# Mutating a minibinder against Armadillo repeat-containing protein 7

The target, Armadillo repeat-containing protein 7: MKGTRRELLQTCQISHMTLITTPLCASQLNILELFLDCITEPNERLVEFGVGGICNSCVDPANASVITQCGGIPLVVQCLSSPVKNTVNYALGALYYLCNPSTKNEILKPDVHRIIRDYSAAGAVNSSFSNLANAFLDKHVNS

The starting minibinder: MKKKEKRKILKSTLTDIIEFIEENGLDDLEEESEDFDDFDNFKLPKTIFDLIIKRLKELLKSL

Computed backbone of the complex, before any changes:
């Protein structure tokens, strides 16, 4: 499937036009905290909005660092088990950018690694899950 | 106002906005973009998402 790079880019290339490389202001920090707080809600629409916002934000390394410092990684990992398709897609995209040498061990515990491999193998059922999971594995595991 | 109270108000406002969008047949928060232009963003519908964020930032400033 020659669309894997494009799907990754579509999923993860949110911030290049709209984010500015400036210090985070108070209103931007509050919005990131709102996204994380929404992920904890029982309302699946709020969870989807929250992890979508995290996915949109984490392409900027400054935002990714703040999200990590705020305890966002466990919250995003929990979204991998969501019944909502977009929530899983956003979680996979966010983890692609949140994973680095300093966060890798927190993210890639054995149960999370298995979940991501299961999504990688599910291409006949959902190609976006498989493409995003393979992008993660290629970048952070198989490279 | 305390940070926790601000987030509660923001979440309540967000819930109302989402319900309004759904009731009026506007773009869905679940919309998936298939339109890649090598560097196009994947996210919630750009105009709907950006409008929601703008309104929440404005509300936050007023609190």
């Amino acid at each position: 499937m020659k669309g894997t790079r494009r799907e990754l880019l579509q999923t993860c290339q949110i911030s290049h036009m709209t984010l500015i490389t400036t210090p985070l202001c108070a209103s931007q920090l509050n919005i990131l905290e709102l996204f994380l707080d929404c992920i904890t809600e029982p309302n699946e629409r709020l969870v989807e909005f929250g992890v979508g916002g995290i996915c949109n934000s984490c392409v900027d390394p400054a935002n990714a660092s703040v999200i990590t410092q705020c305890g966002g990684i466990p919250l995003v990992v929990q979204c991998l088990s969501s019944p909502v398709k977009n929530t899983v897609n956003y979680a996979l995209g966010a983890l692609y950018y949140l994973c680095n040498p300093s966060t890798k061990n927190e993210i890639l515990k054995p149960d999370v690694h298995r979940i991501i491999r299961d999504y990688s193998a599910a291409g006949a059922v959902n190609s976006s899950f498989s493409n995003l999971a393979n992008a993660f594995l290629d970048k952070h595991v198989n490279s | 106002m305390k940070k926790k109270e601000k987030r509660k108000i923001l979440k309540s406002t967000l819930t109302d906005i989402i319900e309004f969008i759904e009731e009026n047949g506007l773009d869905d928060l679940e919309e998936e973009s298939e339109d890649f232009d090598d560097f196009d963003n994947f996210k919630l519908p750009k105009t709907i998402f950006d409008l929601i964020i703008k309104r929440l930032k404005e509300l936050l400033k007023s609190l």

All structures and binding effects described here are computed predictions, not measurements.

## Step 1: T15->E

T15, in the binder's first helix, just grazes target N43 and L46. Carrying T15->E, the design is predicted to bind far more weakly than the starting sequence, which remains our template. No reliable pose emerges, perhaps because a carboxylate is costly to bury beside the target's nonpolar L46.

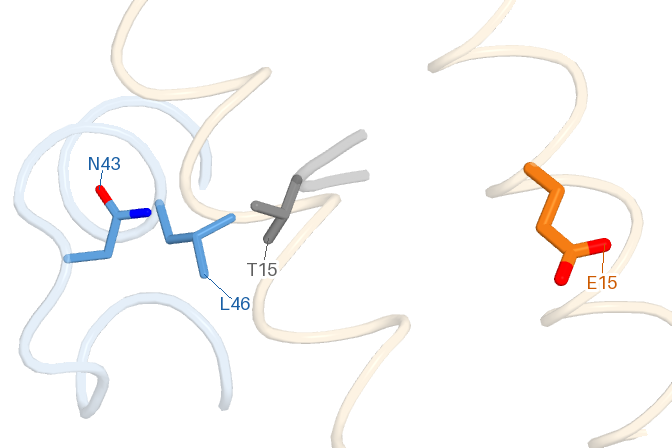
T15->E on the template's pose near target N43 and L46, with the old side chain gray, the new one orange and target residues blue. The close-ups each come from a single predicted structure, whose polar contacts are dashed; only those that persist from model to model count as bonds in the text.

## Step 2: E22->D/F42->Y/L44->M

Binder E22 forms a salt bridge with target R45. In the binder's loop, F42 lies against target Y90, and L44 against target F49 and Y90. With these mutations in place, predicted binding is much better, and this becomes the template.

The pose shifts, but D22 keeps the bridge. Y42 now meets target S128 and L132 and hydrogen-bonds to N131, while M44 rests on target F49 and G52 with a backbone hydrogen bond to N56. The added hydroxyl and flexible methionine may seat the loop better, though no mutation can be credited alone.

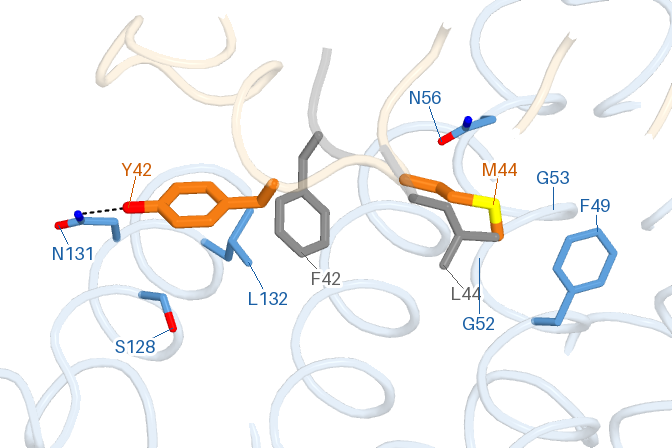
F42->Y/L44->M in the new pose, with target F49, G52, N56, S128, N131 and L132.

## Step 3: I18->Y/M44->S/K46->I

Binder I18 contacts target R45 and F49, M44 holds target F49, G52 and N56, and K46 has no stable partner. Computed affinity falls for this variant, so the template stays.

The binder docks differently: Y18 keeps the same neighbours and I46 finds target C12, but S44 holds nothing steadily. Serine is probably too short to replace methionine's packing.

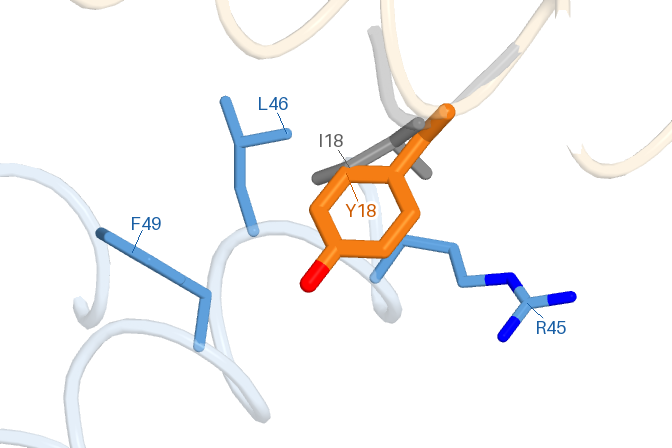
I18->Y in the new pose, beside target R45, L46 and F49.

## Step 4: I18->E/I53->T/K57->H/L60->K

Binder I18 sits on target R45 and F49. Along the second helix, I53 meets target F35, K57 target I31, and L60 target S27 and N30. This form is modelled to grip far less tightly than the template and is dropped.

In a shifted pose, E18 trades its packing for a salt bridge to target R45, T53 and H57 only brush their partners, and K60 retains target N30. The first helix gains bridges to target D37 and E41 but loses those to E33. New charge pairs apparently cannot repay the lost nonpolar contact.

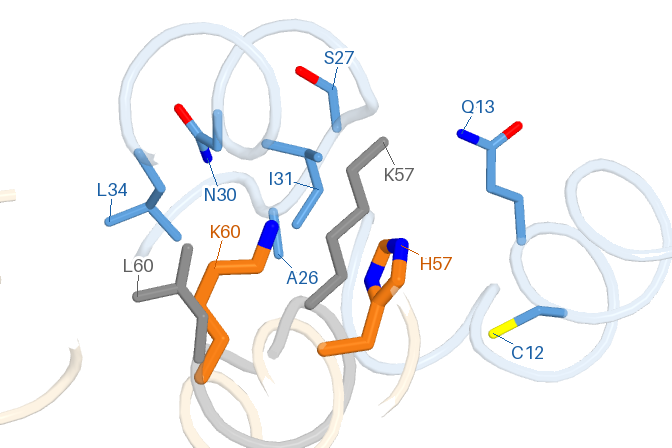
K57->H/L60->K in the new pose, with target S27, N30, I31 and L34.

## Step 5: R7->S/L51->F/R55->A/L56->Y

Binder R7 bridges to target E33 and lies along L34 and D37. L51 and R55 lack steady contacts, and L56 skims target I31 and L34. Carrying these mutations, the binder is expected to be weaker than the template, which stands.

F51 reaches target C12, Q13 and M17, Y56 settles on target I31 and L34, and S7 hydrogen-bonds to target D37. However, the pose shifts and binder positions 3 and 7 lose their bridges to target E33, which may outweigh the aromatic packing.

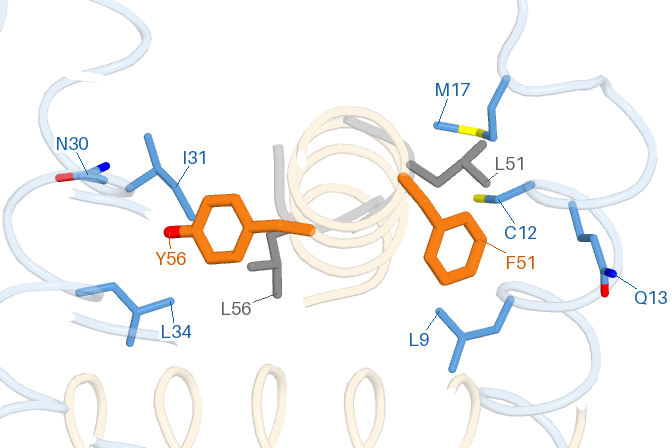
L51->F/L56->Y with target C12, Q13, M17, I31 and L34.

## Step 6: D40->F/M44->R/L56->Y

Binder D40 has no regular partner, M44 engages target F49, G52 and N56, and L56 lightly touches target I31 and L34. With these substitutions, predicted binding is far worse, and the template is kept.

The variant cannot be placed with confidence. One suspect is R44, which would bring a charge to where methionine packs against an aromatic ring.

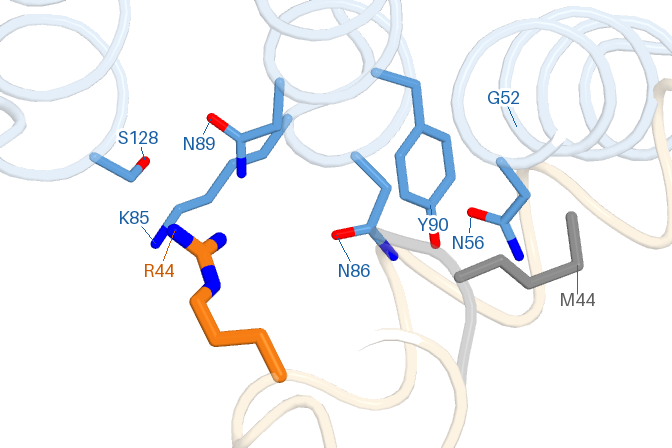
M44->R on the template's pose, near target G52, N56, N89 and Y90.

## Step 7: L14->N/F49->L/L51->A

Binder L14 rests on target L46 and F49. The binder's own F49 contacts target F35, F49, G53 and N56, while L51 makes no lasting contact. Computed affinity drops far below the template's, and the variant is set aside.

There is no trustworthy pose, but a polar residue at 14 and a smaller one at 49 would plausibly erode the hydrophobic centre of the interface.

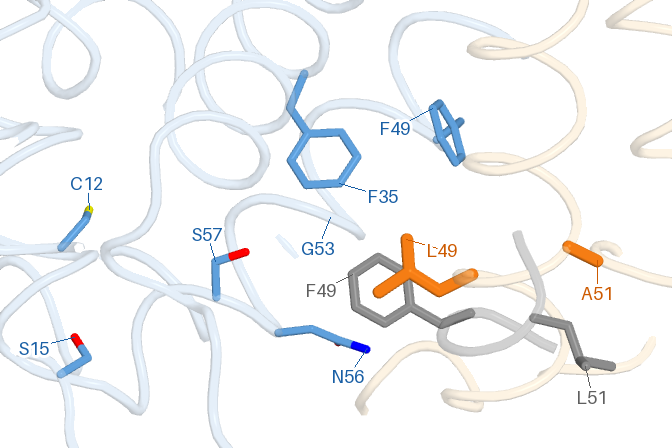
Binder F49->L/L51->A with target C12, F35, F49, G53 and N56.

## Step 8: R7->E/E23->D/E32->K/K46->H

Of these binder residues only R7 steadily engages the target, at E33, L34 and D37. The mutated form is predicted to hold much less tightly, leaving the template unchanged.

No dependable pose results. The charge reversal at 7 is the likeliest cause, since glutamate would face the target's acidic E33 and D37.

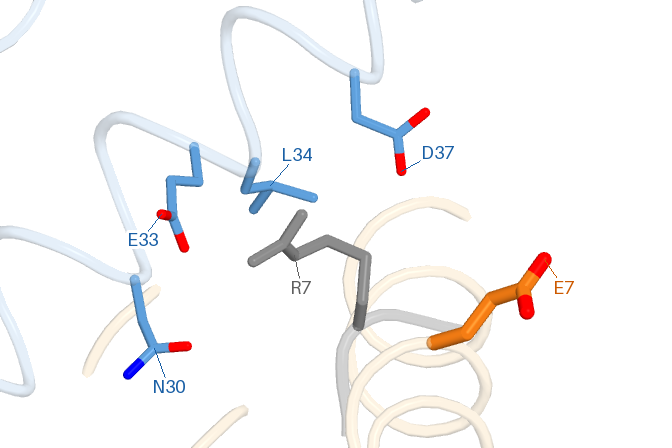
R7->E on the template's pose, with target N30, E33, L34 and D37.

## Step 9: M44->Q/L51->N/L60->Q

Binder M44 covers target F49 and G52, L60 meets target S27 and N30, and L51 has no consistent partner. Carrying these amides, the design is expected to bind far more weakly than the template and is discarded.

Its placement is uncertain. Polar replacements probably weaken packing at 44 and 60, and might also destabilize the binder's second helix.

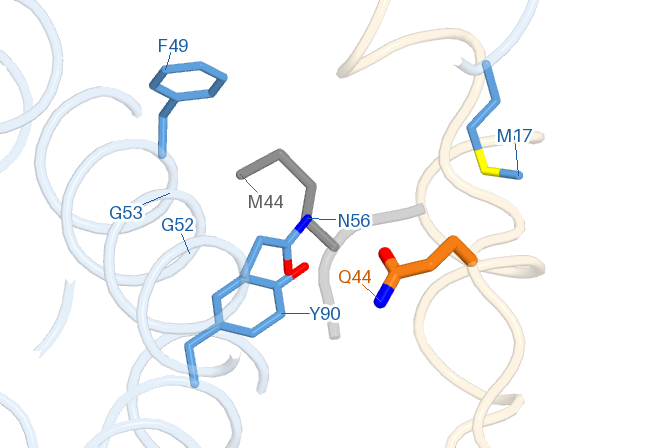
M44->Q on the template's pose, near target F49, G52, N56 and Y90.

## Step 10: F20->L/K54->P/K57->M

Binder K57 leans on target I31, while F20 and K54 make no steady target contact. With these mutations, modelled binding is worse, so the template holds.

M57 adds target F35, and binder D28 pairs with target R5. As the pose shifts, though, binder I18 and M44 both leave target F49, with M44 moving to target N89 and L132. Proline may distort the second helix and contribute to that slippage.

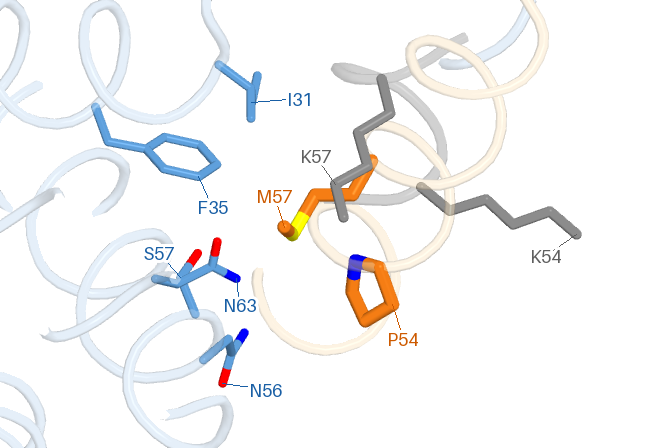
K54->P/K57->M in the new pose, with target I31, F35, N56 and S57.

## Step 11: F39->V

F39, in the binder's loop, lies against target Y96, Y97, L132 and A135. Predicted affinity rises sharply for F39->V, which becomes the template.

V39 keeps only target Y96 and L132, while binder Y42 gains packing against target N131. As the sole mutation, this one earns the credit. The compact valine probably fits more comfortably than the ring and lets the neighbouring loop settle.

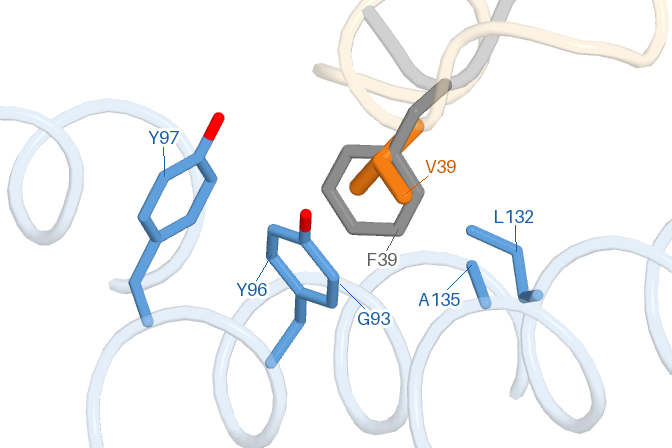
F39->V with target Y96, Y97, L132 and A135.

## Step 12: L10->K/D40->P/L60->K

Binder L10 contacts target L34, D40 now hydrogen-bonds to target Y97, and L60 sits against target S27, N30 and I31. This form is computed to grip far less tightly than the template and is not kept.

No convincing pose is found. The lysines would put charge at hydrophobic contacts, and proline cannot reproduce aspartate's hydrogen bonding, so any of them could contribute.

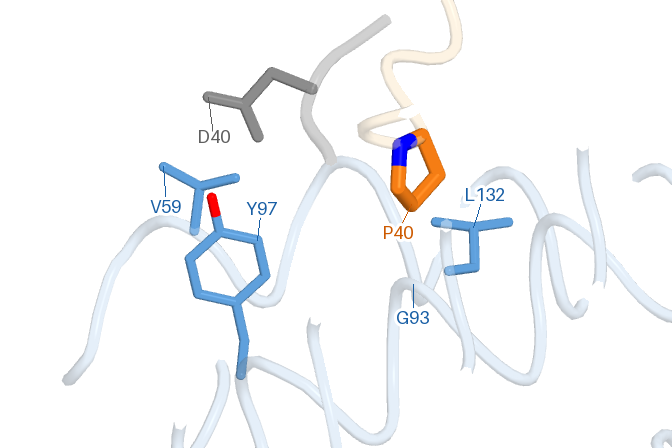
D40->P on the template's pose, near target V59, G93, Y97 and L132.

## Step 13: K6->R/I21->V/D28->P/K43->S

Binder I21 touches target F49, and K43 lies across target C55, N56 and V59. K6 and D28 have no stable partners. Carrying these mutations, the binder is predicted to be stronger and takes over as template.

The new contacts are all faint: R6 with target N30, V21 with target R45 and F49, P28 with target N86, and S43 with target C55, N56 and Y90. They do not explain the gain, although proline might usefully stiffen the loop.

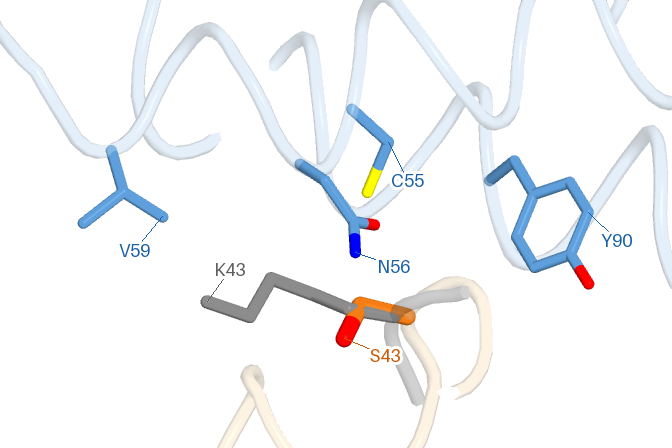
K43->S with target C55, N56, V59 and Y90.

## Step 14: S43->A/P45->G/F49->M/K57->E

Binder S43 brushes target C55, N56 and Y90, and P45 also grazes that tyrosine. Binder F49 rests on target G53 and N56, and K57 on target I31. With these mutations in place, expected binding is much worse, and the template remains.

M49 contacts target F49 and N56, and E57 keeps target I31, but A43 and G45 hold nothing steadily. The pose shifts, and although binder P28 and L29 gain packing, Y42 loses target S128 and N131, hydrogen bond included. Replacing proline with glycine may loosen the loop that positions Y42.

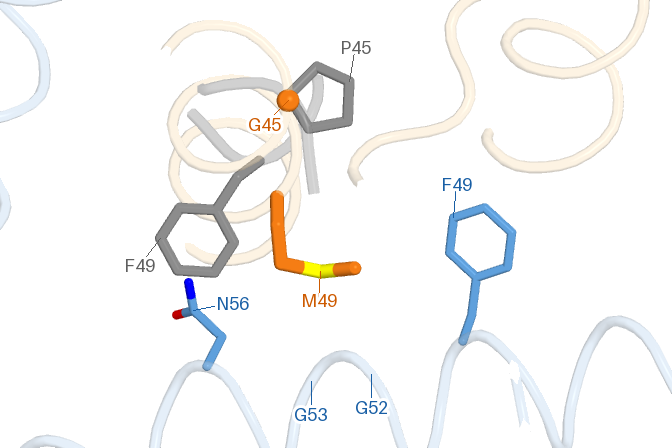
Binder P45->G/F49->M in the new pose, with target F49, G52, G53 and N56.

## Step 15: L29->I/F49->D/L56->I

Binder L29 lacks a steady contact, F49 covers target G53 and N56, and L56 now packs against target I31 and L34. Modelled affinity is far lower for this variant, so the template is retained.

No pose is reliable. Target G53, having no side chain, offers a flat surface suited to a ring, and burying aspartate there is probably expensive.

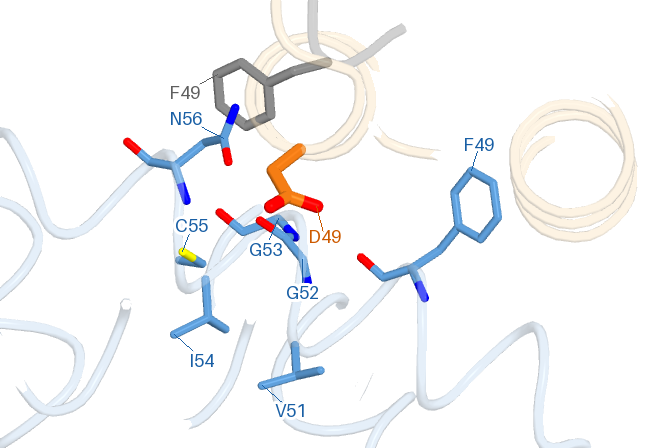
Binder F49->D on the template's pose, near target F49, G52, G53 and N56.

## Step 16: K11->Y/D22->L/Y42->L/F49->E

Binder K11 bridges to target D37 and E41, and D22 to target R45. Y42 hydrogen-bonds to target N131, and binder F49 lies on target G53 and N56. This form is predicted to grip much less tightly than the template and is dropped.

It has no well-defined pose. The mutations remove the groups behind those salt bridges and the hydrogen bond, and put a charge in place of a packed ring, so the damage may well be shared.

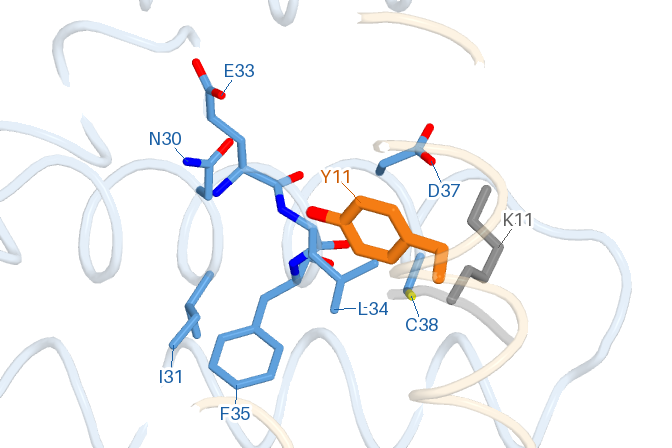
K11->Y on the template's pose, with target E33, L34, D37 and C38.

## The resulting design

The best design comes from step 13 and is predicted to bind far better than the start. It carries K6->R/I21->V/E22->D/D28->P/F39->V/F42->Y/K43->S/L44->M.

Its sequence: MKKKERRKILKSTLTDIIEFVDENGLDPLEEESEDFDDVDNYSMPKTIFDLIIKRLKELLKSL

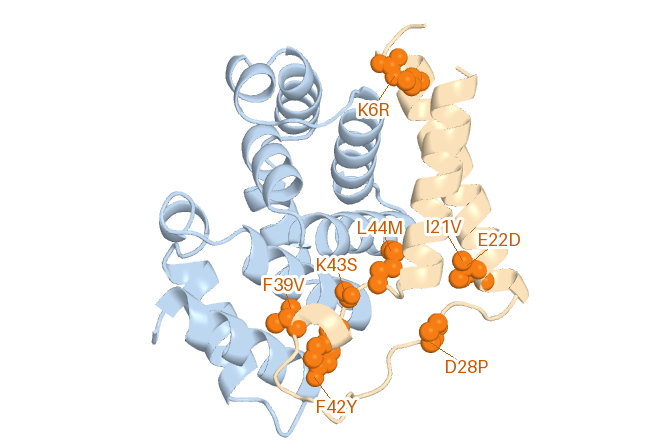
The final complex, with the target pale blue, the binder pale orange and side chains that differ from the start as orange spheres.

## What this target wants from a binder

The predictions favor a hydrophobic centre edged with complementary charges. Binder L10, L14, I18, I52, I53, L56 and L60 cover the target's I31, L34, F35, L46 and F49, while the ring of binder F49 lies over target G53 and N56. Basic residues at binder positions 3, 7 and 11 meet target E33, D37 and E41. Acids at 22 and 27 pair with target R45, and one at 30 with target K85.

In the binder's loop, the favored combination is valine at 39, aspartate at 40 for target Y97, tyrosine at 42 for target N131, and methionine at 44 for target F49, G52 and Y90. Only the valine's benefit is shown in isolation.

The predictions argue directly against glutamate at binder position 15. Less directly, because the mutations come in groups, they disfavor losing the positive charge at 7, putting polar or charged residues at 10, 14, 44, 49 or 60, and introducing glycine at 45 or proline within the second helix. New contacts seem worth little when established ones are lost along the way.